# Editing a minibinder against a C40 family peptidase

The target is a C40 family peptidase from Roseobacteraceae, possibly a single domain of the full protein.

Target sequence: MTFSSFVGIPHLDLGLTRAGADCYGLVWLVYAEALGVELPRHDCIVAAETPPAERAAHIAGGLASGPWRRVEQIRPFDLLLFNVRAQGDHVAVAVTPRLMLHNHARSQSAIVDFNVTPWPRRFAGAYRHESQ

Starting minibinder, 93 residues: MLSKEEREKQFFEEAKEIARKFLAELEKQPPSKGRDEAIAALRAFIANPDPDLEELNEVIRVVRSFLRNNPAAREIEKEYAELLHDYLEAEEQ

The two are predicted to dock like this:
Amino acid sequence: MTFSSFVGIPHLDLGLTRAGADCYGLVWLVYAEALGVELPRHDCIVAAETPPAERAAHIAGGLASGPWRRVEQIRPFDLLLFNVRAQGDHVAVAVTPRLMLHNHARSQSAIVDFNVTPWPRRFAGAYRHESQ
Amino acid sequence: MLSKEEREKQFFEEAKEIARKFLAELEKQPPSKGRDEAIAALRAFIANPDPDLEELNEVIRVVRSFLRNNPAAREIEKEYAELLHDYLEAEEQ
Repeated sequence: MTFSSFVGIPHLDLGLTRAGADCYGLVWLVYAEALGVELPRHDCIVAAETPPAERAAHIAGGLASGPWRRVEQIRPFDLLLFNVRAQGDHVAVAVTPRLMLHNHARSQSAIVDFNVTPWPRRFAGAYRHESQ
Repeated sequence: MLSKEEREKQFFEEAKEIARKFLAELEKQPPSKGRDEAIAALRAFIANPDPDLEELNEVIRVVRSFLRNNPAAREIEKEYAELLHDYLEAEEQ
């Protein structure tokens, strides 16, 4: 499947490439490569280890002013929002209504079942891009 | 056509084969506490006669963190992603 080609990308704060991406950078990369849709790049230069609350603020700003609408039924490519260290500080790409592609620090990009612990209690919503 | 119970059994047998591939890759790594913990988790999963998705997800997570940036592990992870996708999509039918 198309999404499996994005497995194993190293984590890099503010990264937007297959050589390294953070959680949002992975979403950006998937939209660019799989859909031909260029999402906004990270709009600020921050220290390599962005605090969770600051990350959450950047994500919230993008969702508030962007082409995203909240959805109740998840479809492939939807943006999934999670509360990991702060409210709304982690994003992923839906592969199916149960599988997500995500990347986080000290790991690498992977496809995981978000209906298993710890993800259900962390889930904060799904959003669909206007191009979809 | 396989029954739901037969598909689940087949899935976990295939997941154990994935776990054995990860185990072989870990055995190539220098000894360390992290390696030994990942090996123990994989062996426990393989030995479990009645595994579930919660255990599988946790074992793979531990292995993924330890073997990050490893090309062989990346290919095994892709195999796992395809297996998991095919199983969960079939169960939603």

The site combines the target's N-terminal stretch from Met1 to Pro10, strand residues including Leu99 and Gln108, and loop residues such as Arg98 and Val116. The binder meets it with helix 3, helix 4 and the loop between them.

Every structure and outcome here comes from computation, not measurement. Each mutant is compared with the parent sequence, the best design so far, and its edits carry forward only if it does better.

## 1. Leu88→His

Binder Leu88, on helix 4, rests against target Arg98, Leu99 and Asp113. With histidine in its place, the binder is predicted to bind far worse. No reliable bound arrangement emerges, so new contacts cannot be read. A polar ring is probably a poor substitute for leucine beside target Leu99.

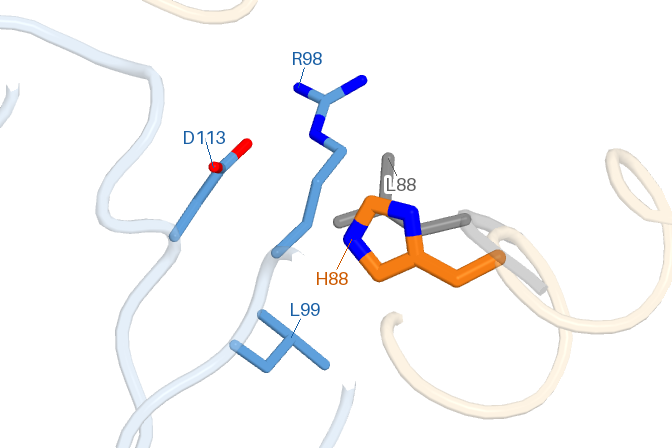
Leu88→His overlaid on the parent's pose, with the old side chain gray, the new one orange, and target Arg98, Leu99 and Asp113 blue. Only one of the repeated predictions is pictured each time, with dashes for its possible hydrogen bonds; only those that persist from model to model count as bonds in the text.

## 2. Ala81→Asp/Glu92→Leu

On binder helix 4, Ala81 sits against target Ile111, while Glu92 only grazes target Pro97 and Arg98. Introduced together, these edits are predicted to impair binding severely. The binder's placement becomes uncertain. Pressing a carboxylate against isoleucine is a plausible cause, but neither edit is tested alone.

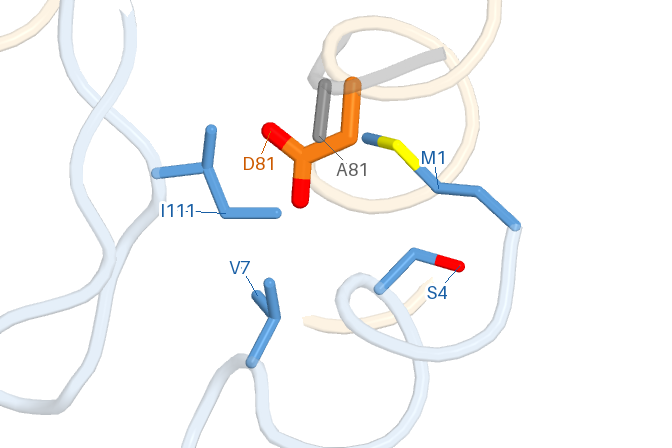
Ala81→Asp overlaid on the parent's pose, with target Met1, Ser4, Val7 and Ile111.

## 3. Leu53→Ile/Glu54→Pro

On binder helix 3, Leu53 brushes target Arg98, Asp113 and Val116. Binder Glu54 lies against target Val116 and hydrogen-bonds to target Thr117, including its backbone. In the prediction, this mutant comes out far behind the parent sequence.

The isoleucine contacts target Val116, but the proline finds no lasting partner, and binder Glu77 loses target Val7. Proline cannot replace glutamate's hydrogen bonds and may distort the helix, though the edits' effects cannot be separated.

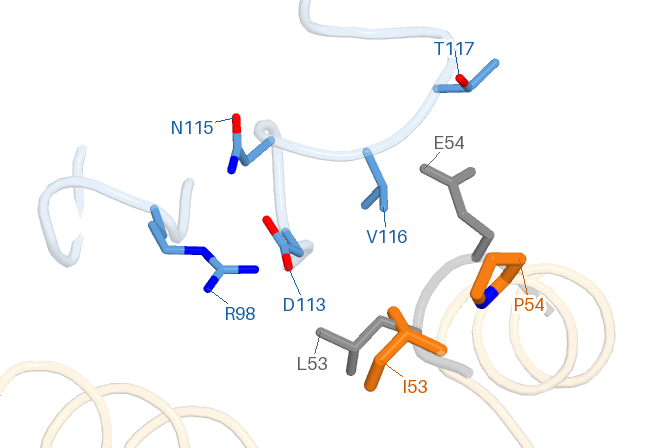
Leu53→Ile/Glu54→Pro with target Arg98, Asp113, Asn115, Val116 and Thr117.

## 4. Arg68→Val

Arg68, in the binder's connecting loop, leans on target Ser107 and Gln108. When valine replaces it, binding is expected to strengthen, and this mutant becomes the parent sequence.

Valine keeps the contact with target Gln108 and adds target Pro10. The backbone hydrogen bond to target Gln108 passes from binder Asn69 to binder Arg64, and binder Arg74 gains one to the backbone of target Ser5. A compact hydrophobic group probably suits the proline ring better than a long, charged one.

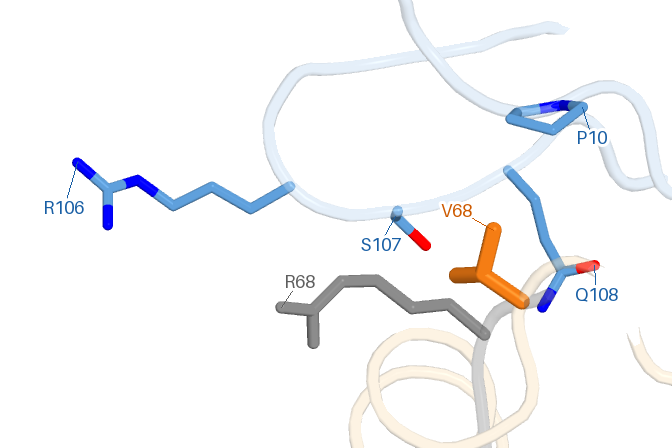
Arg68→Val with target Pro10, Arg106, Ser107 and Gln108.

## 5. Leu88→Asn

Binder Leu88 still lies against target Arg98, Leu99 and Asp113. With asparagine here, predicted binding is much worse, and no dependable complex forms in the model. Asparagine is close to leucine in size, so this result and the histidine one suggest that the position needs nonpolar surface.

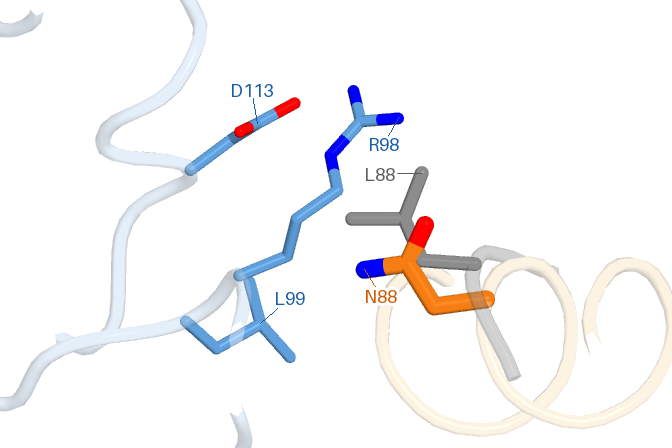
Leu88→Asn overlaid on the parent's pose, with target Arg98, Leu99 and Asp113.

## 6. Arg64→Trp

Binder Arg64, on helix 3, contacts target Ala110 and hydrogen-bonds through its own backbone to target Gln108. Introducing tryptophan sharply impairs modelled binding. The binder cannot be placed with confidence, perhaps because a broad, rigid ring does not fit where a flexible chain lies along the strand.

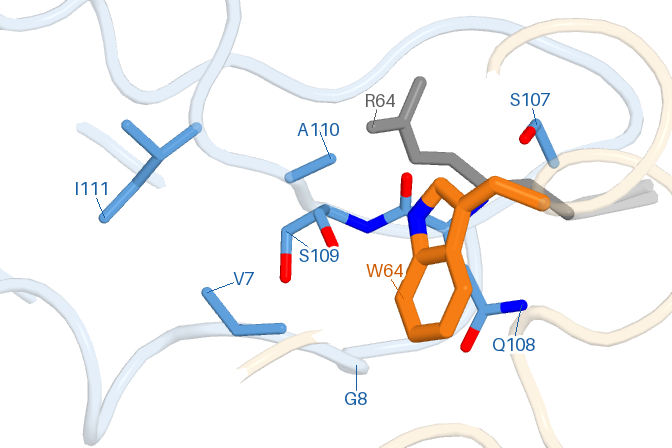
Arg64→Trp overlaid on the parent's pose, with target Val7, Gly8 and Ser107 through Ile111.

## 7. Arg64→Lys/Glu92→Trp

Binder Arg64 engages target Gln108 and Ala110, and in the current parent sequence binder Glu92 forms a salt bridge with target Arg98. If tested, this pair is expected to fall far behind the parent sequence.

No trustworthy arrangement remains to inspect. Keeping a positive charge at binder position 64 is not enough in this combination, but removing the salt bridge could also be responsible.

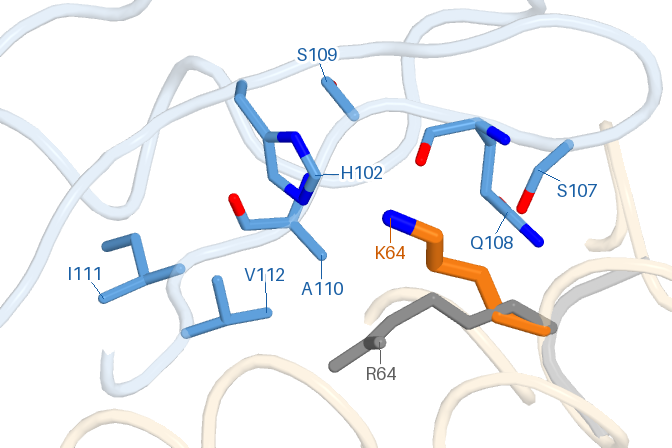
Arg64→Lys overlaid on the parent's pose, with target His102 and Ser107 through Val112.

## 8. Glu89→Lys

Binder Glu89, on helix 4, touches target Thr96. When its charge is reversed, predicted binding stays about the same, so the edit is not kept. Lysine makes no persistent contact, while the backbone of binder Leu67 gains a hydrogen bond to target Gln108. The lost contact seems either minor or offset by that bond.

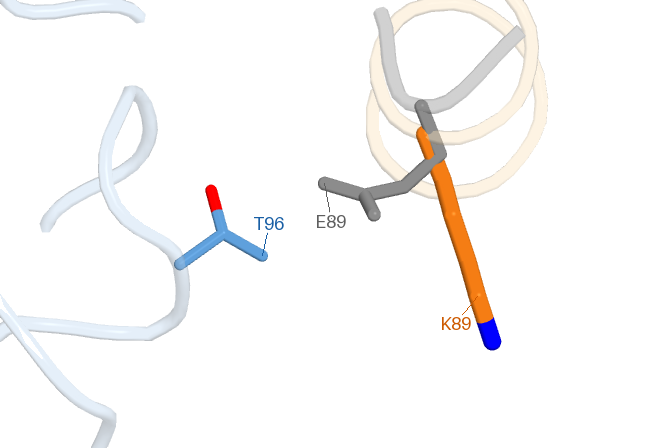
Glu89→Lys with target Thr96.

## 9. His85→Ser

Binder His85, on helix 4, nestles against target Met1 and Leu99. With serine in place, the binder is expected to bind far worse. Serine only skims those residues and is probably too short to cover their hydrophobic side chains.

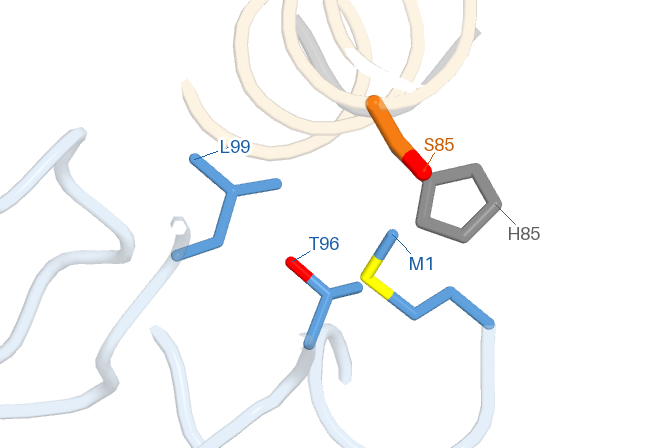
His85→Ser with target Met1, Thr96 and Leu99.

## 10. Ser65→Glu

Binder Ser65, near the end of helix 3, lightly touches target Arg106 and Ser107. Introducing glutamate has essentially no effect on computed binding, and the parent sequence stands.

Glutamate merely brushes target His104, Arg106 and Ser107, forming no salt bridge. Binder Leu67 gains a backbone hydrogen bond to target Gln108, while binder Val68 loses target Pro10. The edited position appears peripheral.

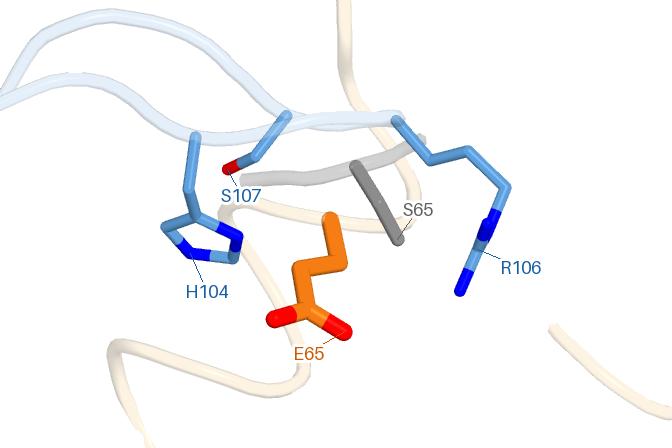
Ser65→Glu with target His104, Arg106 and Ser107.

## 11. Glu77→Ala

Binder Glu77, on helix 4, lies against target Val7. The alanine mutant is predicted to trail the parent sequence by a wide margin, and its placement is unresolved. Glutamate's methylene groups may supply packing that alanine cannot reach, although that contact alone hardly explains so large a loss.

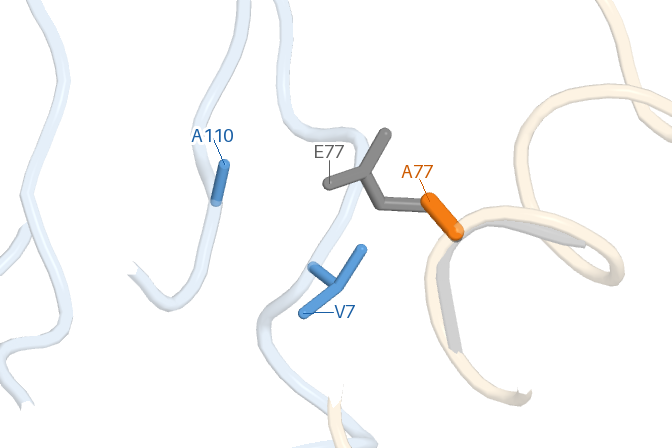
Glu77→Ala overlaid on the parent's pose, with target Val7 and Ala110.

## 12. Leu84→Val/His85→Tyr

On binder helix 4, Leu84 and His85 both contact target Leu99, and the histidine also meets target Met1. When both edits are applied, binding is expected to weaken greatly. No convincing complex results. Valine is shorter and less favorable in a helix, and tyrosine may crowd the patch, so either could be the cause.

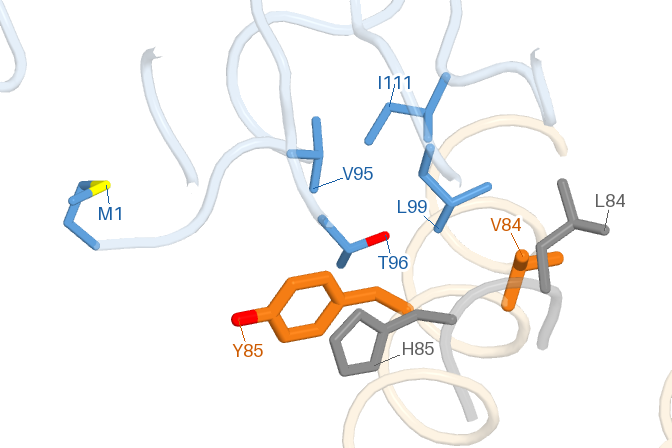
Leu84→Val/His85→Tyr with target Met1, Val95, Thr96, Leu99 and Ile111.

## 13. Arg61→Asn/Ala81→Thr

Binder Arg61, on helix 3, has no consistent target partner, whereas binder Ala81 sits against target Ile111. With these edits in place, modelled binding is far worse.

Asparagine likewise has no steady partner, and threonine still meets target Ile111, so the contacts do not explain the drop. Together with the aspartate mutant, this hints that binder position 81 prefers a small side chain, but both cases include a second edit.

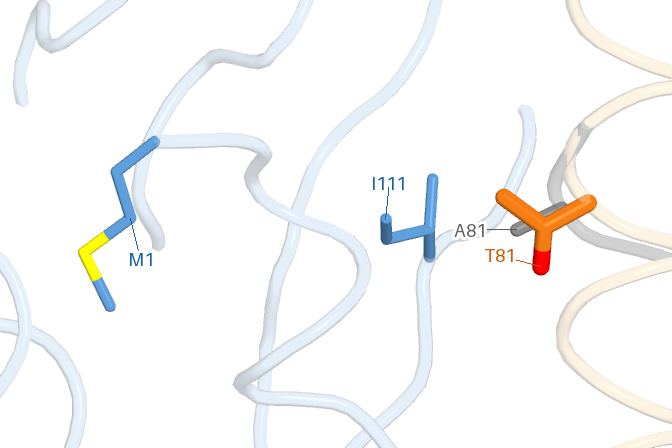
Ala81→Thr with target Met1 and Ile111.

## 14. Arg74→Tyr

Binder Arg74, on helix 4, hydrogen-bonds to the backbone of target Ser5 and Val7 and rests on target Gly8, close to the like charge of target Arg18. Introducing tyrosine is predicted to impair binding heavily.

Tyrosine retains only the glycine contact, and binder Arg64 loses its backbone bond to target Gln108. Arginine's hydrogen bonds apparently outweigh any repulsion from the nearby charge.

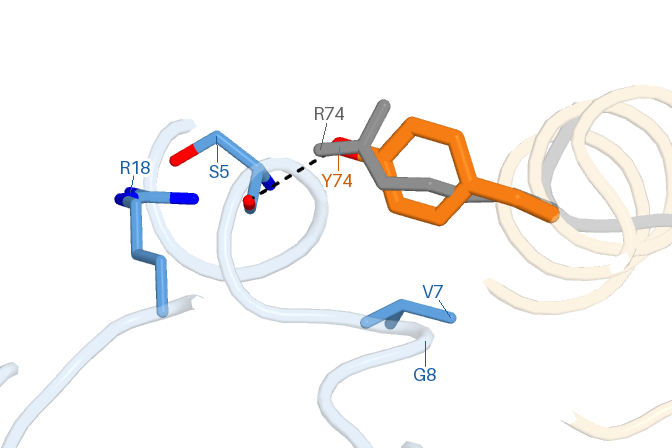
Arg74→Tyr with target Ser5, Val7, Gly8 and Arg18.

## 15. Ser65→Arg

Binder Ser65 makes only glancing contact with target Arg106 and Ser107. If tested, the arginine mutant is expected to come out about level with the parent sequence, so serine stays.

The new charge sits near target Arg106, and binder Leu67 gains a backbone bond to target Gln108. Tolerance of either charge suggests that this side chain remains largely in solvent.

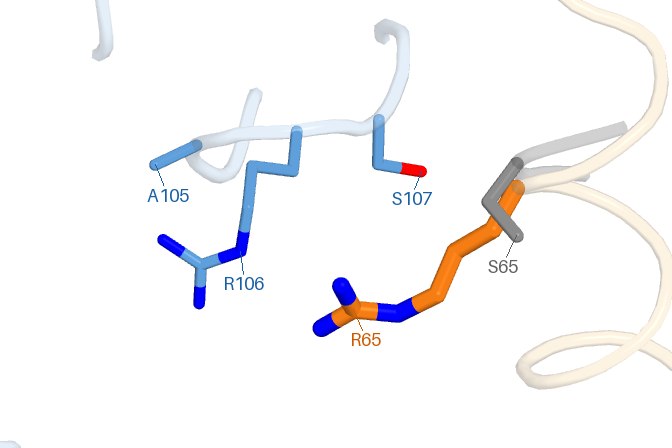
Ser65→Arg with target Ala105, Arg106 and Ser107.

## 16. Asn57→Gln/Val68→Ile

Binder Asn57, on helix 3, touches target Val116, and binder Val68 contacts target Pro10 and Gln108. When both are lengthened, predicted binding strengthens, and this mutant becomes the parent sequence.

Glutamine lies across target Val112, Asp113 and Val116 and hydrogen-bonds to the aspartate's backbone. Isoleucine keeps valine's partners and adds target Ser107. Binder Leu67 gains a backbone bond to target Gln108, while binder Glu54 loses its bond to the backbone of target Thr117. Extra reach with unchanged chemistry probably helps, though neither edit can be credited alone.

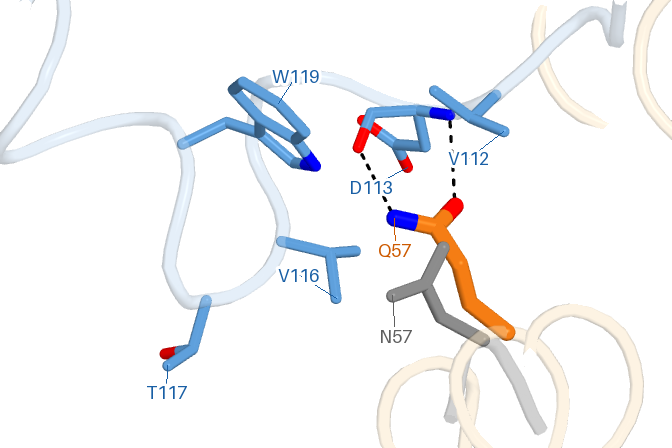
Asn57→Gln with target Val112, Asp113, Val116, Thr117 and Trp119.

## 17. Gln57→Pro

Binder Gln57 now spans target Val112, Asp113 and Val116, bonding to the aspartate's backbone. With proline here, the binder is predicted to bind much worse.

Only the contact with target Val116 survives at this position, although binder Lys78 picks up target Ser4. Proline lacks glutamine's reach and amide group, and may also bend helix 3.

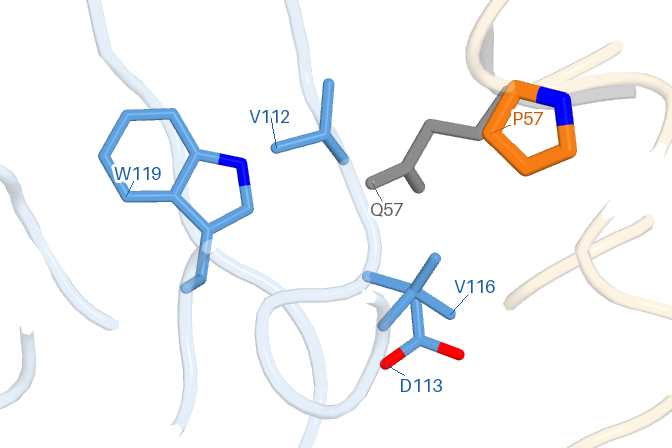
Gln57→Pro with target Val112, Asp113, Val116 and Trp119.

## 18. Arg64→Gln/Ile68→Ala

Binder Arg64 lies along target Gln108 and Ala110, bonding to the former through its backbone, while binder Ile68 covers target Pro10, Ser107 and Gln108. Together, these edits greatly impair computed binding.

The new glutamine touches target Gln108 and bonds to the backbone of target Ser109, but alanine scarcely reaches target Gln108. That target residue gains a hydrogen bond from binder Glu77 and loses the one from binder Leu67. New polar contacts seem unable to repay the lost packing, though each edit's share is unknown.

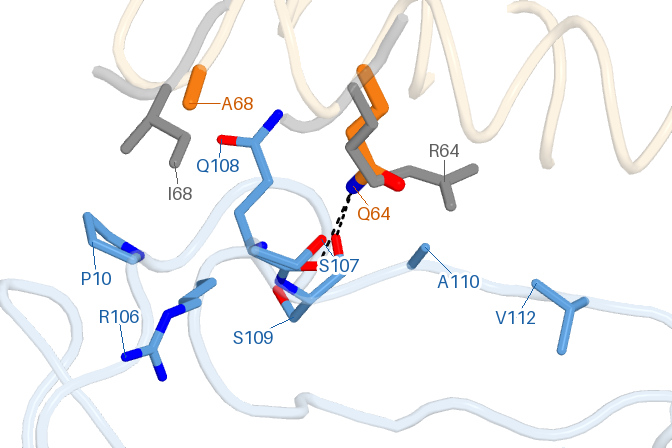
Arg64→Gln/Ile68→Ala with target Pro10, Arg106 through Ala110, and Val112.

## 19. His85→Leu

Binder His85 bridges target Met1 and Leu99. In the prediction, the leucine mutant lands far behind the parent sequence.

Leucine keeps target Leu99 but not Met1. Binder Glu82 loses its bond to the backbone of target Met1, and binder Arg64 and Leu67 lose their backbone bonds to target Gln108. Since serine also fares poorly, histidine's particular shape and polarity may help seat the binder.

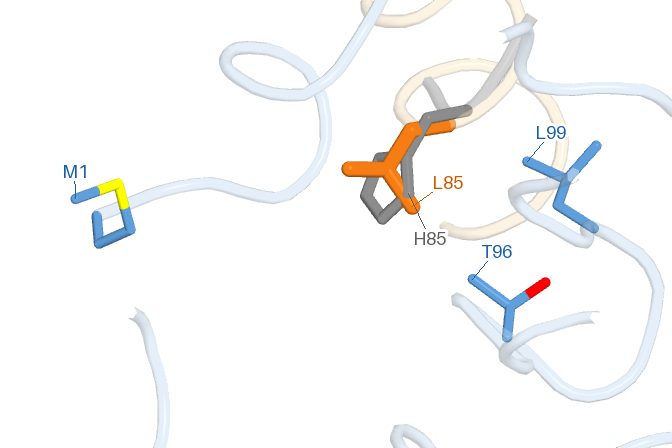
His85→Leu with target Met1, Thr96 and Leu99.

## What this target wants from a binder

The best design is mutant 16, carrying Asn57→Gln/Arg68→Ile relative to the start. It is predicted to bind far better than the starting design, and its interface is modelled with confidence.

Final sequence: MLSKEEREKQFFEEAKEIARKFLAELEKQPPSKGRDEAIAALRAFIANPDPDLEELQEVIRVVRSFLINNPAAREIEKEYAELLHDYLEAEEQ

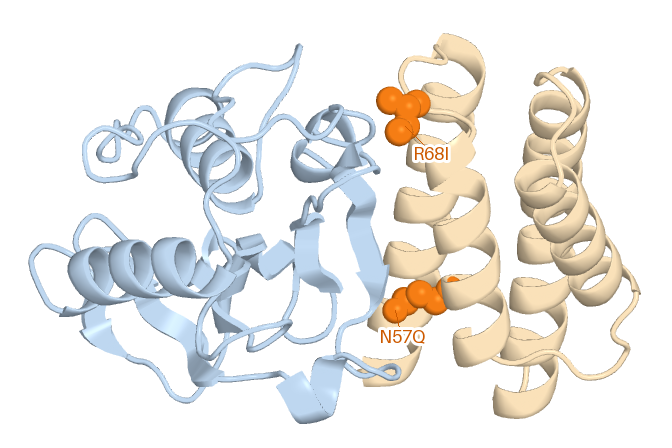
The final complex, with the target pale blue, the binder pale orange and side chains that differ from the start as orange spheres.

On binder helix 4, the predictions favor close packing: Leu88 and His85 against target Leu99, with the histidine also covering target Met1, and Glu77 reaching target Val7. Binder Leu84 and a small Ala81 appear to belong to this surface too, though that evidence comes from paired edits. Binder Arg74 is favored as a hydrogen-bond donor to the target's N-terminal backbone.

On helix 3 and the loop, they favor glutamine at binder position 57, reaching the backbone of target Asp113, alongside a branched hydrophobic residue at binder position 68, against target Pro10 and Gln108. They also favor retaining binder Arg64 beside target Ala110. Binder positions 65 and 89 tolerate the charge changes tried.

The predictions disfavor polar replacements for binder Leu88, aromatic rings at binder positions 64 and 74, proline in helix 3, and shortening the side chains that reach the target's hydrophobic residues.